Q: The target is an EF-hand domain-containing protein from aphid secondary symbionts.

Target sequence: MIVIIYHLNAKNNINKLKGHNLSYNENTRQVIIDGCFVLTSFRQESLNCSLFQYLNKNRDRKLSYDELNDAVFKGRHVELNKVVDAMGFRGDLKRILFSFDTNSITFHPEKLNQVNNLIRLN

Starting nanobody: QVQLVESGGGLVQPGGSLRLSCAASGFPFSSYEMSWVRQAPGEGFEWVSSISGNGETYDGDSAKGRFTTSRDDAKNTLYLQMSNLQPEDTGVYYCATTIGGARGRYLFSWGQGTQVTVSS

Co-folded model of the target and the binder:
């Protein structure tokens, strides 16, 4: 890994030296990484959109299913682990951005700033 | 912890074929998009191909028509079948976890790579 990182970063050192961030454009309903990579877009007034907005307003706080049900799900059955995939947070991003407890979820997008081996390919 | 181990590289003459394998562990392989990327000496990563969790494949310009990417989720293994290899295909080939978007890909984890050398 270290040898690969040095070899890669000789050509792509801009990506190693800057932190990675996640932003949300409320007008387009897009989740964007590093200002230019559109990870996902939500349909207007969808469950996924409402859920993300609630998570984003409540960053770094453990949210119980009951709280999310009262605020977002309104009695609909939602599997927290699966709904995150459906929102477009998949693979390694799911593991970086979300933590799951028994029947709860935490959204911590600041941890993306701590990933040093993330490389953008065009 | 994500672990990826590439194998199957070697020395081959122009026009030849190789099959690369990648053993994966430490993550739910069947739900991850997986990619092959390569790196020639002194160059950056070049995306070769990707395959989604449901088996859809996506090829970079260098791979179209010559390389086939597949996965065996029961064996947690990613494959790259390469044919009609040319000297410009020489490099270290890496198995990677990726997330693709409409334009571009983020590369998260990769193995130590396997060397492919195409030479007379």
């Amino acid at each position: 890994m270290i040898v690969i990182i040095y070899h890669l970063n000789a050509k792509n050192n801009i990506n190693k030296l800057k932190g990675h961030n996640l932003s949300y454009n409320e007008n387009t309903r897009q989740v964007i990484i590093d200002g230019c990579f559109v990870l996902t877009s939500f349909r207007q007034e969808s469950l996924n959109c409402s859920l993300f907005q609630y998570l984003n307003k409540n960053r770094d706080r453990k949210l119980s299913y009951d709280e999310l049900n009262d605020a977002v799900f309104k009695g609909r059955h939602v599997e927290l682990n699966k709904v995150v995939d459906a929102m477009g947070f998949r693979g390694d991003l799911k593991r970086i951005l979300f933590s799951f407890d028994t029947n709860s979820i935490t959204f911590h997008p600041e941890k993306l700033n701590q990933v040093n081996n993330l490389i953008r390919l065009n | 912890q994500v672990q990826l181990v590439e194998s199957g590289g070697g020395l081959v003459q122009p026009g030849g074929s190789l099959r690369l394998s990648c053993a994966a562990s430490g993550f739910p392989f069947s739900s991850y998009e997986m990619s092959w990327v390569r790196q020639a000496p002194g160059e950056g990563f070049e995306w070769v191909s990707s395959i989604s969790g449901n088996g859809e494949t996506y090829d970079g310009d260098s791979a179209k028509g010559r390389f086939t990417t597949s996965r065996d989720d029961a064996k947690n293994t990613l494959y790259l079948q390469m044919s009609n290899l040319q000297p410009e295909d020489t490099g270290v080939y890496y198995c990677a976890t990726t997330i693709g978007g409409a334009r571009g890909r983020y590369l998260f984890s990769w193995g130590q790579g396997t060397q492919v050398t195409v030479s007379s």

A: All structures here are computed, and every verdict on binding is a prediction rather than a measurement.

Q: Numbering each chain sequentially, what about G100T and Y106W in CDR3? Gly100's backbone hydrogen-bonds to target Arg90. Tyr106 lies against target Ile33, Phe37 and Leu118 through Arg120, and bonds to Asp34.

A: The modelled interface deteriorates sharply, with no reliable pose. Tryptophan may be too bulky, or threonine may restrict the loop.

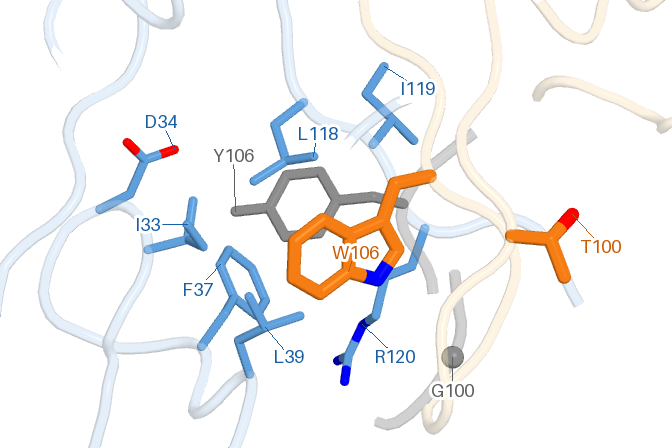
Y106W and G100T near target Ile33, Asp34 and Phe37, with old side chains gray, new ones orange and target residues blue. Throughout, dashed lines are the polar contacts of just the one model drawn; the text goes by what most predictions agree on, which may be fewer bonds.

Q: And Y106R with G104S, where the glycine grazes target Phe37 and Arg120 through Asn122?

A: A large predicted loss, again without a dependable pose. Arginine would bring charge into a largely hydrophobic patch, beside target Arg120.

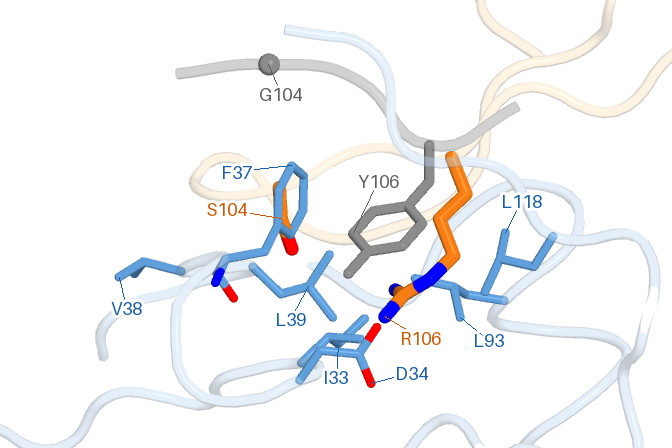
Y106R and G104S overlaid on the parent's pose, near target Ile33, Asp34 and Phe37.

Q: What of Y106L with R103T? Arg103's backbone bonds to target Arg120.

A: The modelled interface improves, and this candidate becomes the parent. Leu106 packs against target Ile33, Phe37, Leu118 and Arg120, while Thr103 makes only light contact. A compact hydrophobe seems sufficient at 106 without the Asp34 bond, though either replacement could supply the gain.

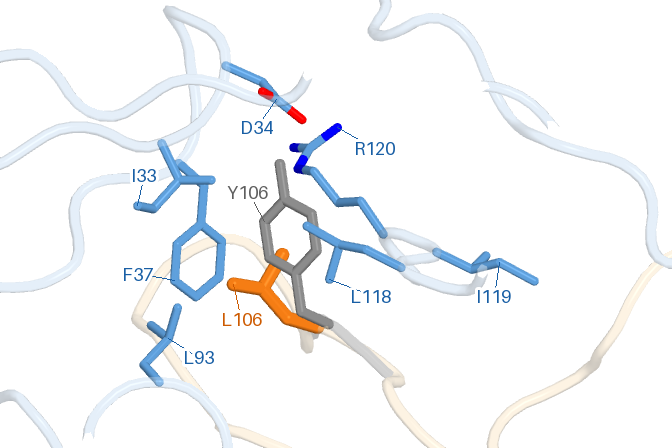
Y106L among target Ile33, Phe37, Leu118 and Arg120.

Q: Thr97 hydrogen-bonds to target Asp92, and Ile99 rests on Arg90 and Leu93. How do T97F and I99Q fare?

A: They are expected to hurt badly. Gln99 bonds to the target backbone at Gly88 and Arg90, but the pose shifts and binder Gly100 loses its bond. Phe97 cannot hydrogen-bond to Asp92, a plausible cost.

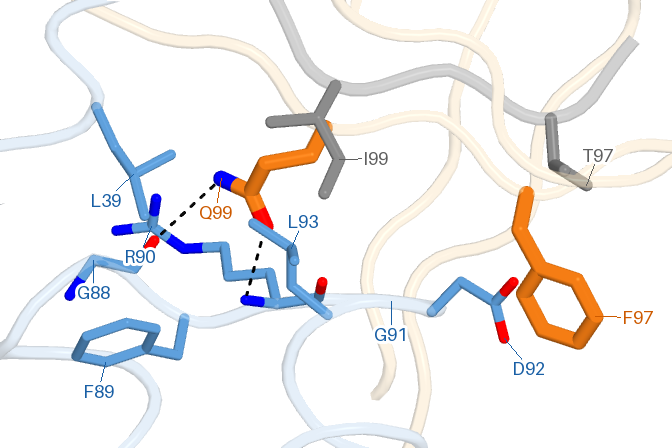
I99Q and T97F near target Gly88, Arg90 and Asp92.

Q: Suppose I99Q comes with E33A and T103R? Binder Glu33 has no steady contact, and Thr103 only brushes the target.

A: The predicted loss is large, and no convincing pose emerges. Glutamine at 99 is shared with the previous candidate, making it a suspect without proving anything.

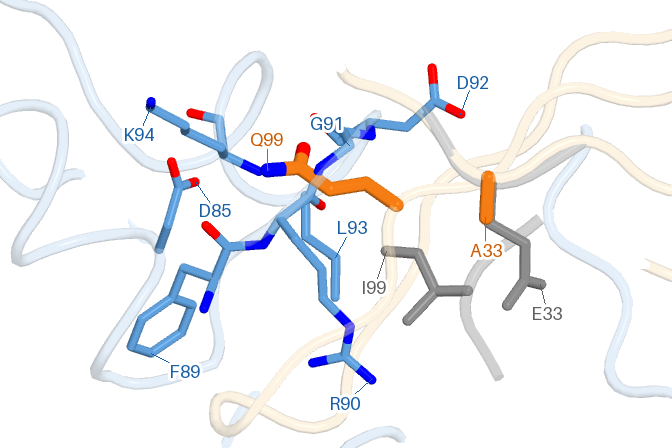
I99Q and E33A overlaid on the parent's pose, near target Arg90 and Leu93.

Q: In CDR1, Gly26 has no regular partner, and Tyr32 sits on target Gly91 and Asp92. What do G26Q and Y32F do?

A: They bring a predicted gain and join the parent. Phe32 keeps those contacts and adds target Arg95, which Gln26 just reaches. The ring may settle better against the start of this helix without its hydroxyl.

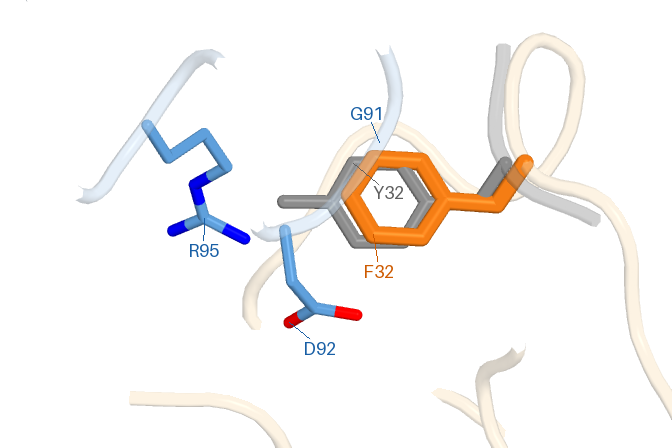
Y32F beside target Gly91, Asp92 and Arg95.

Q: What about F27M and P28T, where both old residues skim target Arg95?

A: The modelled interface deteriorates greatly. Met27 still skims it and Thr28 loses touch, while binder Phe32 leaves Arg95 and Leu106 leaves target Ile33. The original pair may hold CDR1 in shape.

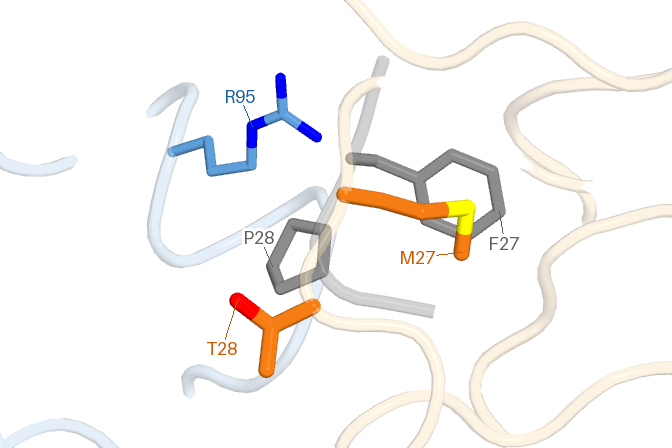
F27M and P28T near target Arg95.

Q: Next come G100D and R105V. Gly100 bonds to target Arg90, and Arg105 pairs backbones with Leu121.

A: These are expected to hurt. The pose moves: Val105 pairs with target Ile5 instead, Asp100 adds a bond to His7, and binder Leu106 leaves Ile33 and Leu118. The new bonds apparently cannot replace the original strand pairing and packing.

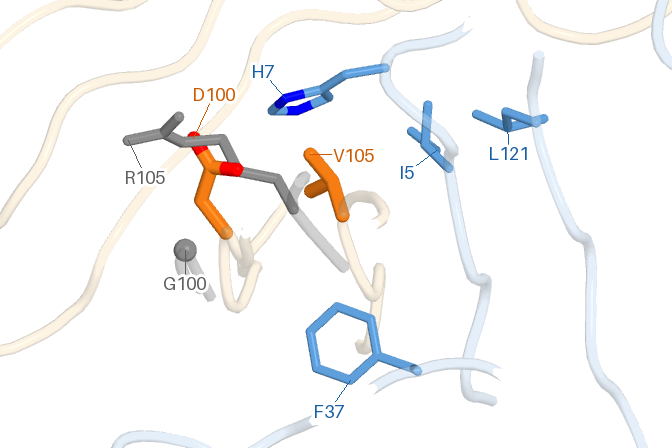
R105V and G100D near target Ile5, His7 and Leu121.

Q: And F32L with G101N? Phe32 covers target Gly91, Asp92 and Arg95, while Gly101 lightly meets Phe37.

A: A large predicted loss follows. Asn101 packs on Phe37 and bonds to target Val38's backbone, but Leu32 only grazes Gly91, and binder Gly100, Leu106 and Leu107 shed contacts. Leucine probably lacks the ring's broad face.

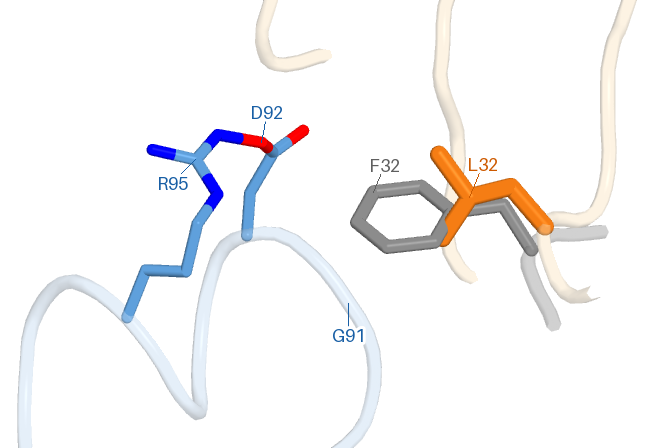
F32L near target Gly91, Asp92 and Arg95.

Q: What if I99S accompanies F108I? Ile99 rests on target Arg90 and Leu93, and Phe108 nestles among Asp92, Leu93, Ile96 and Leu118.

A: The modelled interface deteriorates severely, leaving no trustworthy pose. Both side chains shrink, likely uncovering the hydrophobic surface around Leu93.

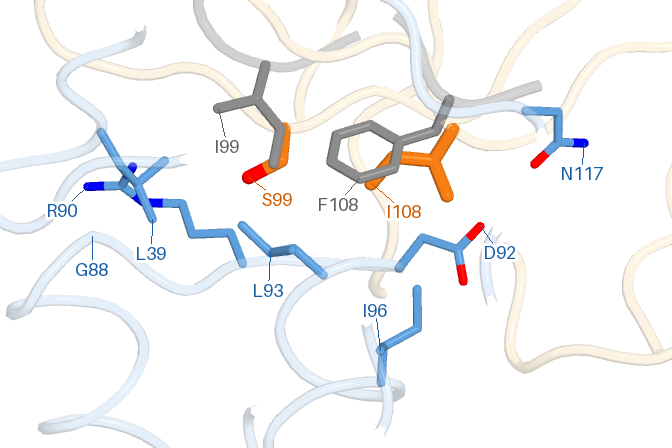
F108I and I99S near target Arg90, Leu93 and Ile96.

Q: Consider R105N, L106I and L107N. Arg105 and Leu107 pair backbones with target Leu121 and Ile119, Leu107 packs on both, and Leu106 fills the patch at Phe37.

A: They are expected to hurt greatly, and no pose is well supported. Asparagine is polar and a poor strand former, which may undo the pairing.

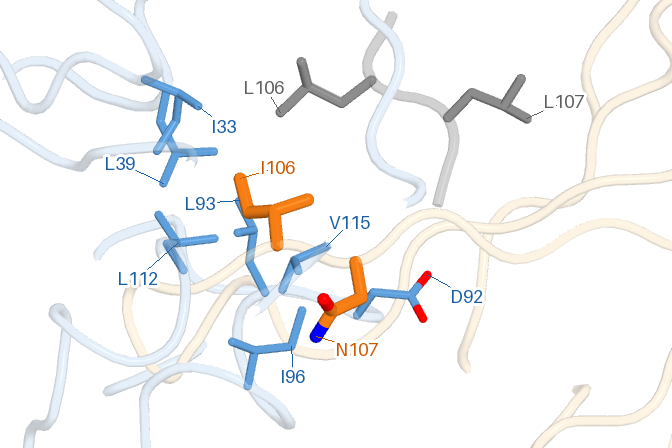
L106I and L107N overlaid on the parent's pose, near target Ile33, Leu93 and Ile96.

Q: How about T103A, L107I and F108W? Thr103 makes glancing contact, Leu107 lies on target Ile119 and Leu121, and Phe108 sits by Leu93 and Ile96.

A: The predicted loss is large, with the pose uncertain. Hydrophobic character is retained, so shape may matter: isoleucine branches earlier, and tryptophan needs more room.

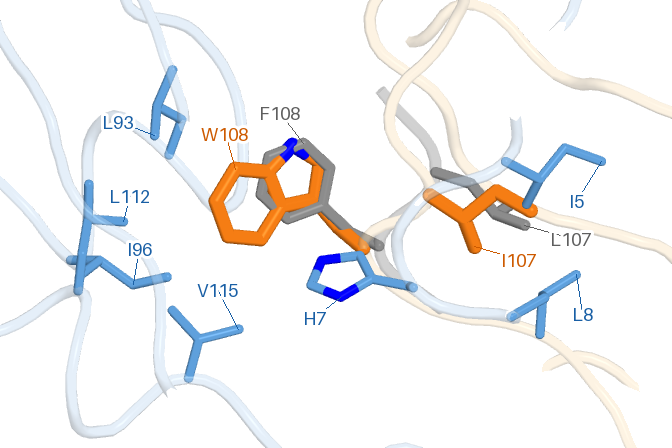
F108W and L107I near target Leu93 and Ile96.

Q: Then L106W and L107Q, at the leucines packing along target Leu118 through Leu121?

A: The modelled interface deteriorates sharply, and no clear pose remains. Extra bulk at 106 or polarity at 107 could be responsible.

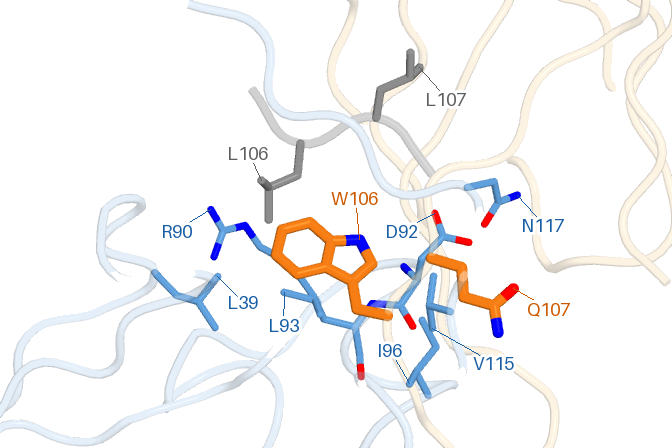
L106W and L107Q overlaid on the parent's pose, near target Leu93, Ile96 and Asn117.

Q: What happens with F32Y and T97N, where both old residues contact target Asp92?

A: A large predicted loss. Tyr32 hydrogen-bonds to Asp92 and Arg95, Asn97 keeps the Asp92 bond, and CDR3 gains bonds to target Val38. Tyr32 no longer packs on Arg95, nor Leu106 on target Ile33, but these contacts hardly explain the size of the drop.

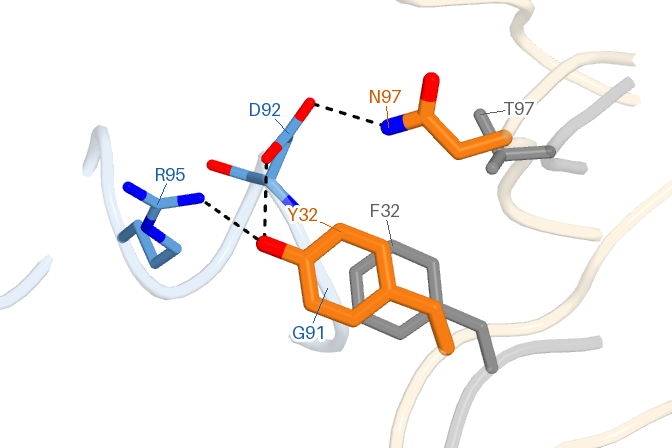
F32Y and T97N beside target Gly91, Asp92 and Arg95.

Q: And F27W with G104A? Phe27 brushes target Arg95, and Gly104 brushes Phe37, Leu121 and Asn122.

A: The pair is expected to hurt badly, and the pose is unreliable. Tryptophan may crowd CDR1, or CDR3 may need glycine's flexibility to turn.

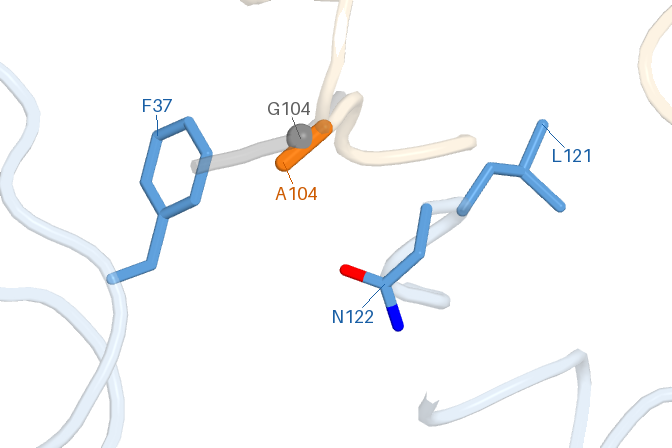
G104A near target Phe37, Leu121 and Asn122.

Q: What about F32D and I99F, replacing the ring on target Gly91, Asp92 and Arg95, and the isoleucine on Arg90 and Leu93?

A: The modelled interface deteriorates. Phe99 extends to target Phe37 and Leu39, and Asp32 forms a salt bridge with Arg95. However, Asp32 also sits near negative Asp92, and repulsion plus the missing ring may outweigh those additions.

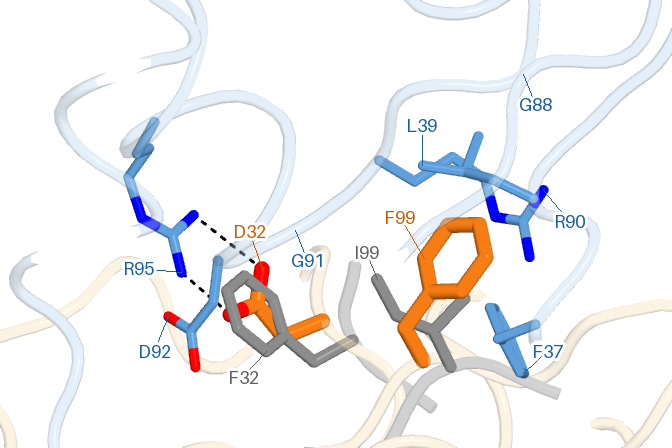
I99F and F32D near target Phe37, Leu39, Asp92 and Arg95.

Q: How do I99T, G100E and S109E fare? Ile99 and Gly100 both meet target Arg90, while Ser109 grazes Asp92 and Asn117.

A: They give a large predicted gain and are kept. Thr99 preserves the packing on Arg90 and Leu93 and adds a bond to Arg90's backbone. Glu100 retains its backbone bond, and Glu109 bonds to Asn117 despite lying near Asp92. Binder Ala102 now pairs backbones with target Val38 and Leu39, though Leu106 leaves Ile33. Threonine plausibly suits 99 by offering both a methyl and a hydroxyl, but no replacement can be credited alone.

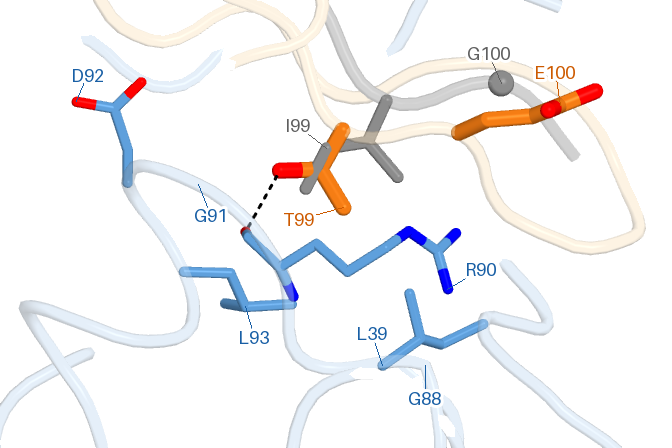
I99T and G100E near target Leu39, Arg90 and Leu93.

Q: Which design comes out best overall?

A: That last candidate, with a confidently modelled interface and a large predicted gain over the start. It carries G26Q, Y32F, I99T, G100E, R103T, Y106L and S109E.

Final sequence: QVQLVESGGGLVQPGGSLRLSCAASQFPFSSFEMSWVRQAPGEGFEWVSSISGNGETYDGDSAKGRFTTSRDDAKNTLYLQMSNLQPEDTGVYYCATTTEGATGRLLFEWGQGTQVTVSS

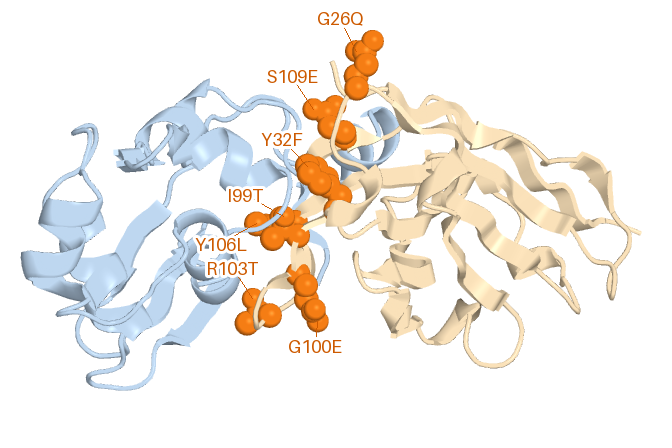
The final complex, target pale blue and binder pale orange, with side chains that differ from the start as orange spheres.

Q: What does this target want from a binder?

A: The predictions favor a CDR3 that pairs backbones with the target's strands: binder 105 and 107 with Leu121 and Ile119, and 102 and 103 around Val38. Leucines at 106 and 107 and phenylalanine at 108 cover the hydrophobic surface, supported by framework Phe45 and Trp110 on target Ile119. Around target Arg90 through Arg95, they favor phenylalanine at 32 and threonines at 97 and 99. Glutamates are accommodated at 100 and 109.

They disfavor bulky or charged residues at 106, polar ones at 107, resizing 108, losing the ring at 32, and disturbing binder Phe27, Pro28 or Gly104. Since every candidate combines replacements, these preferences are inferences. Extra hydrogen bonds alone do not ensure a predicted gain, particularly when packing is lost or the pose shifts.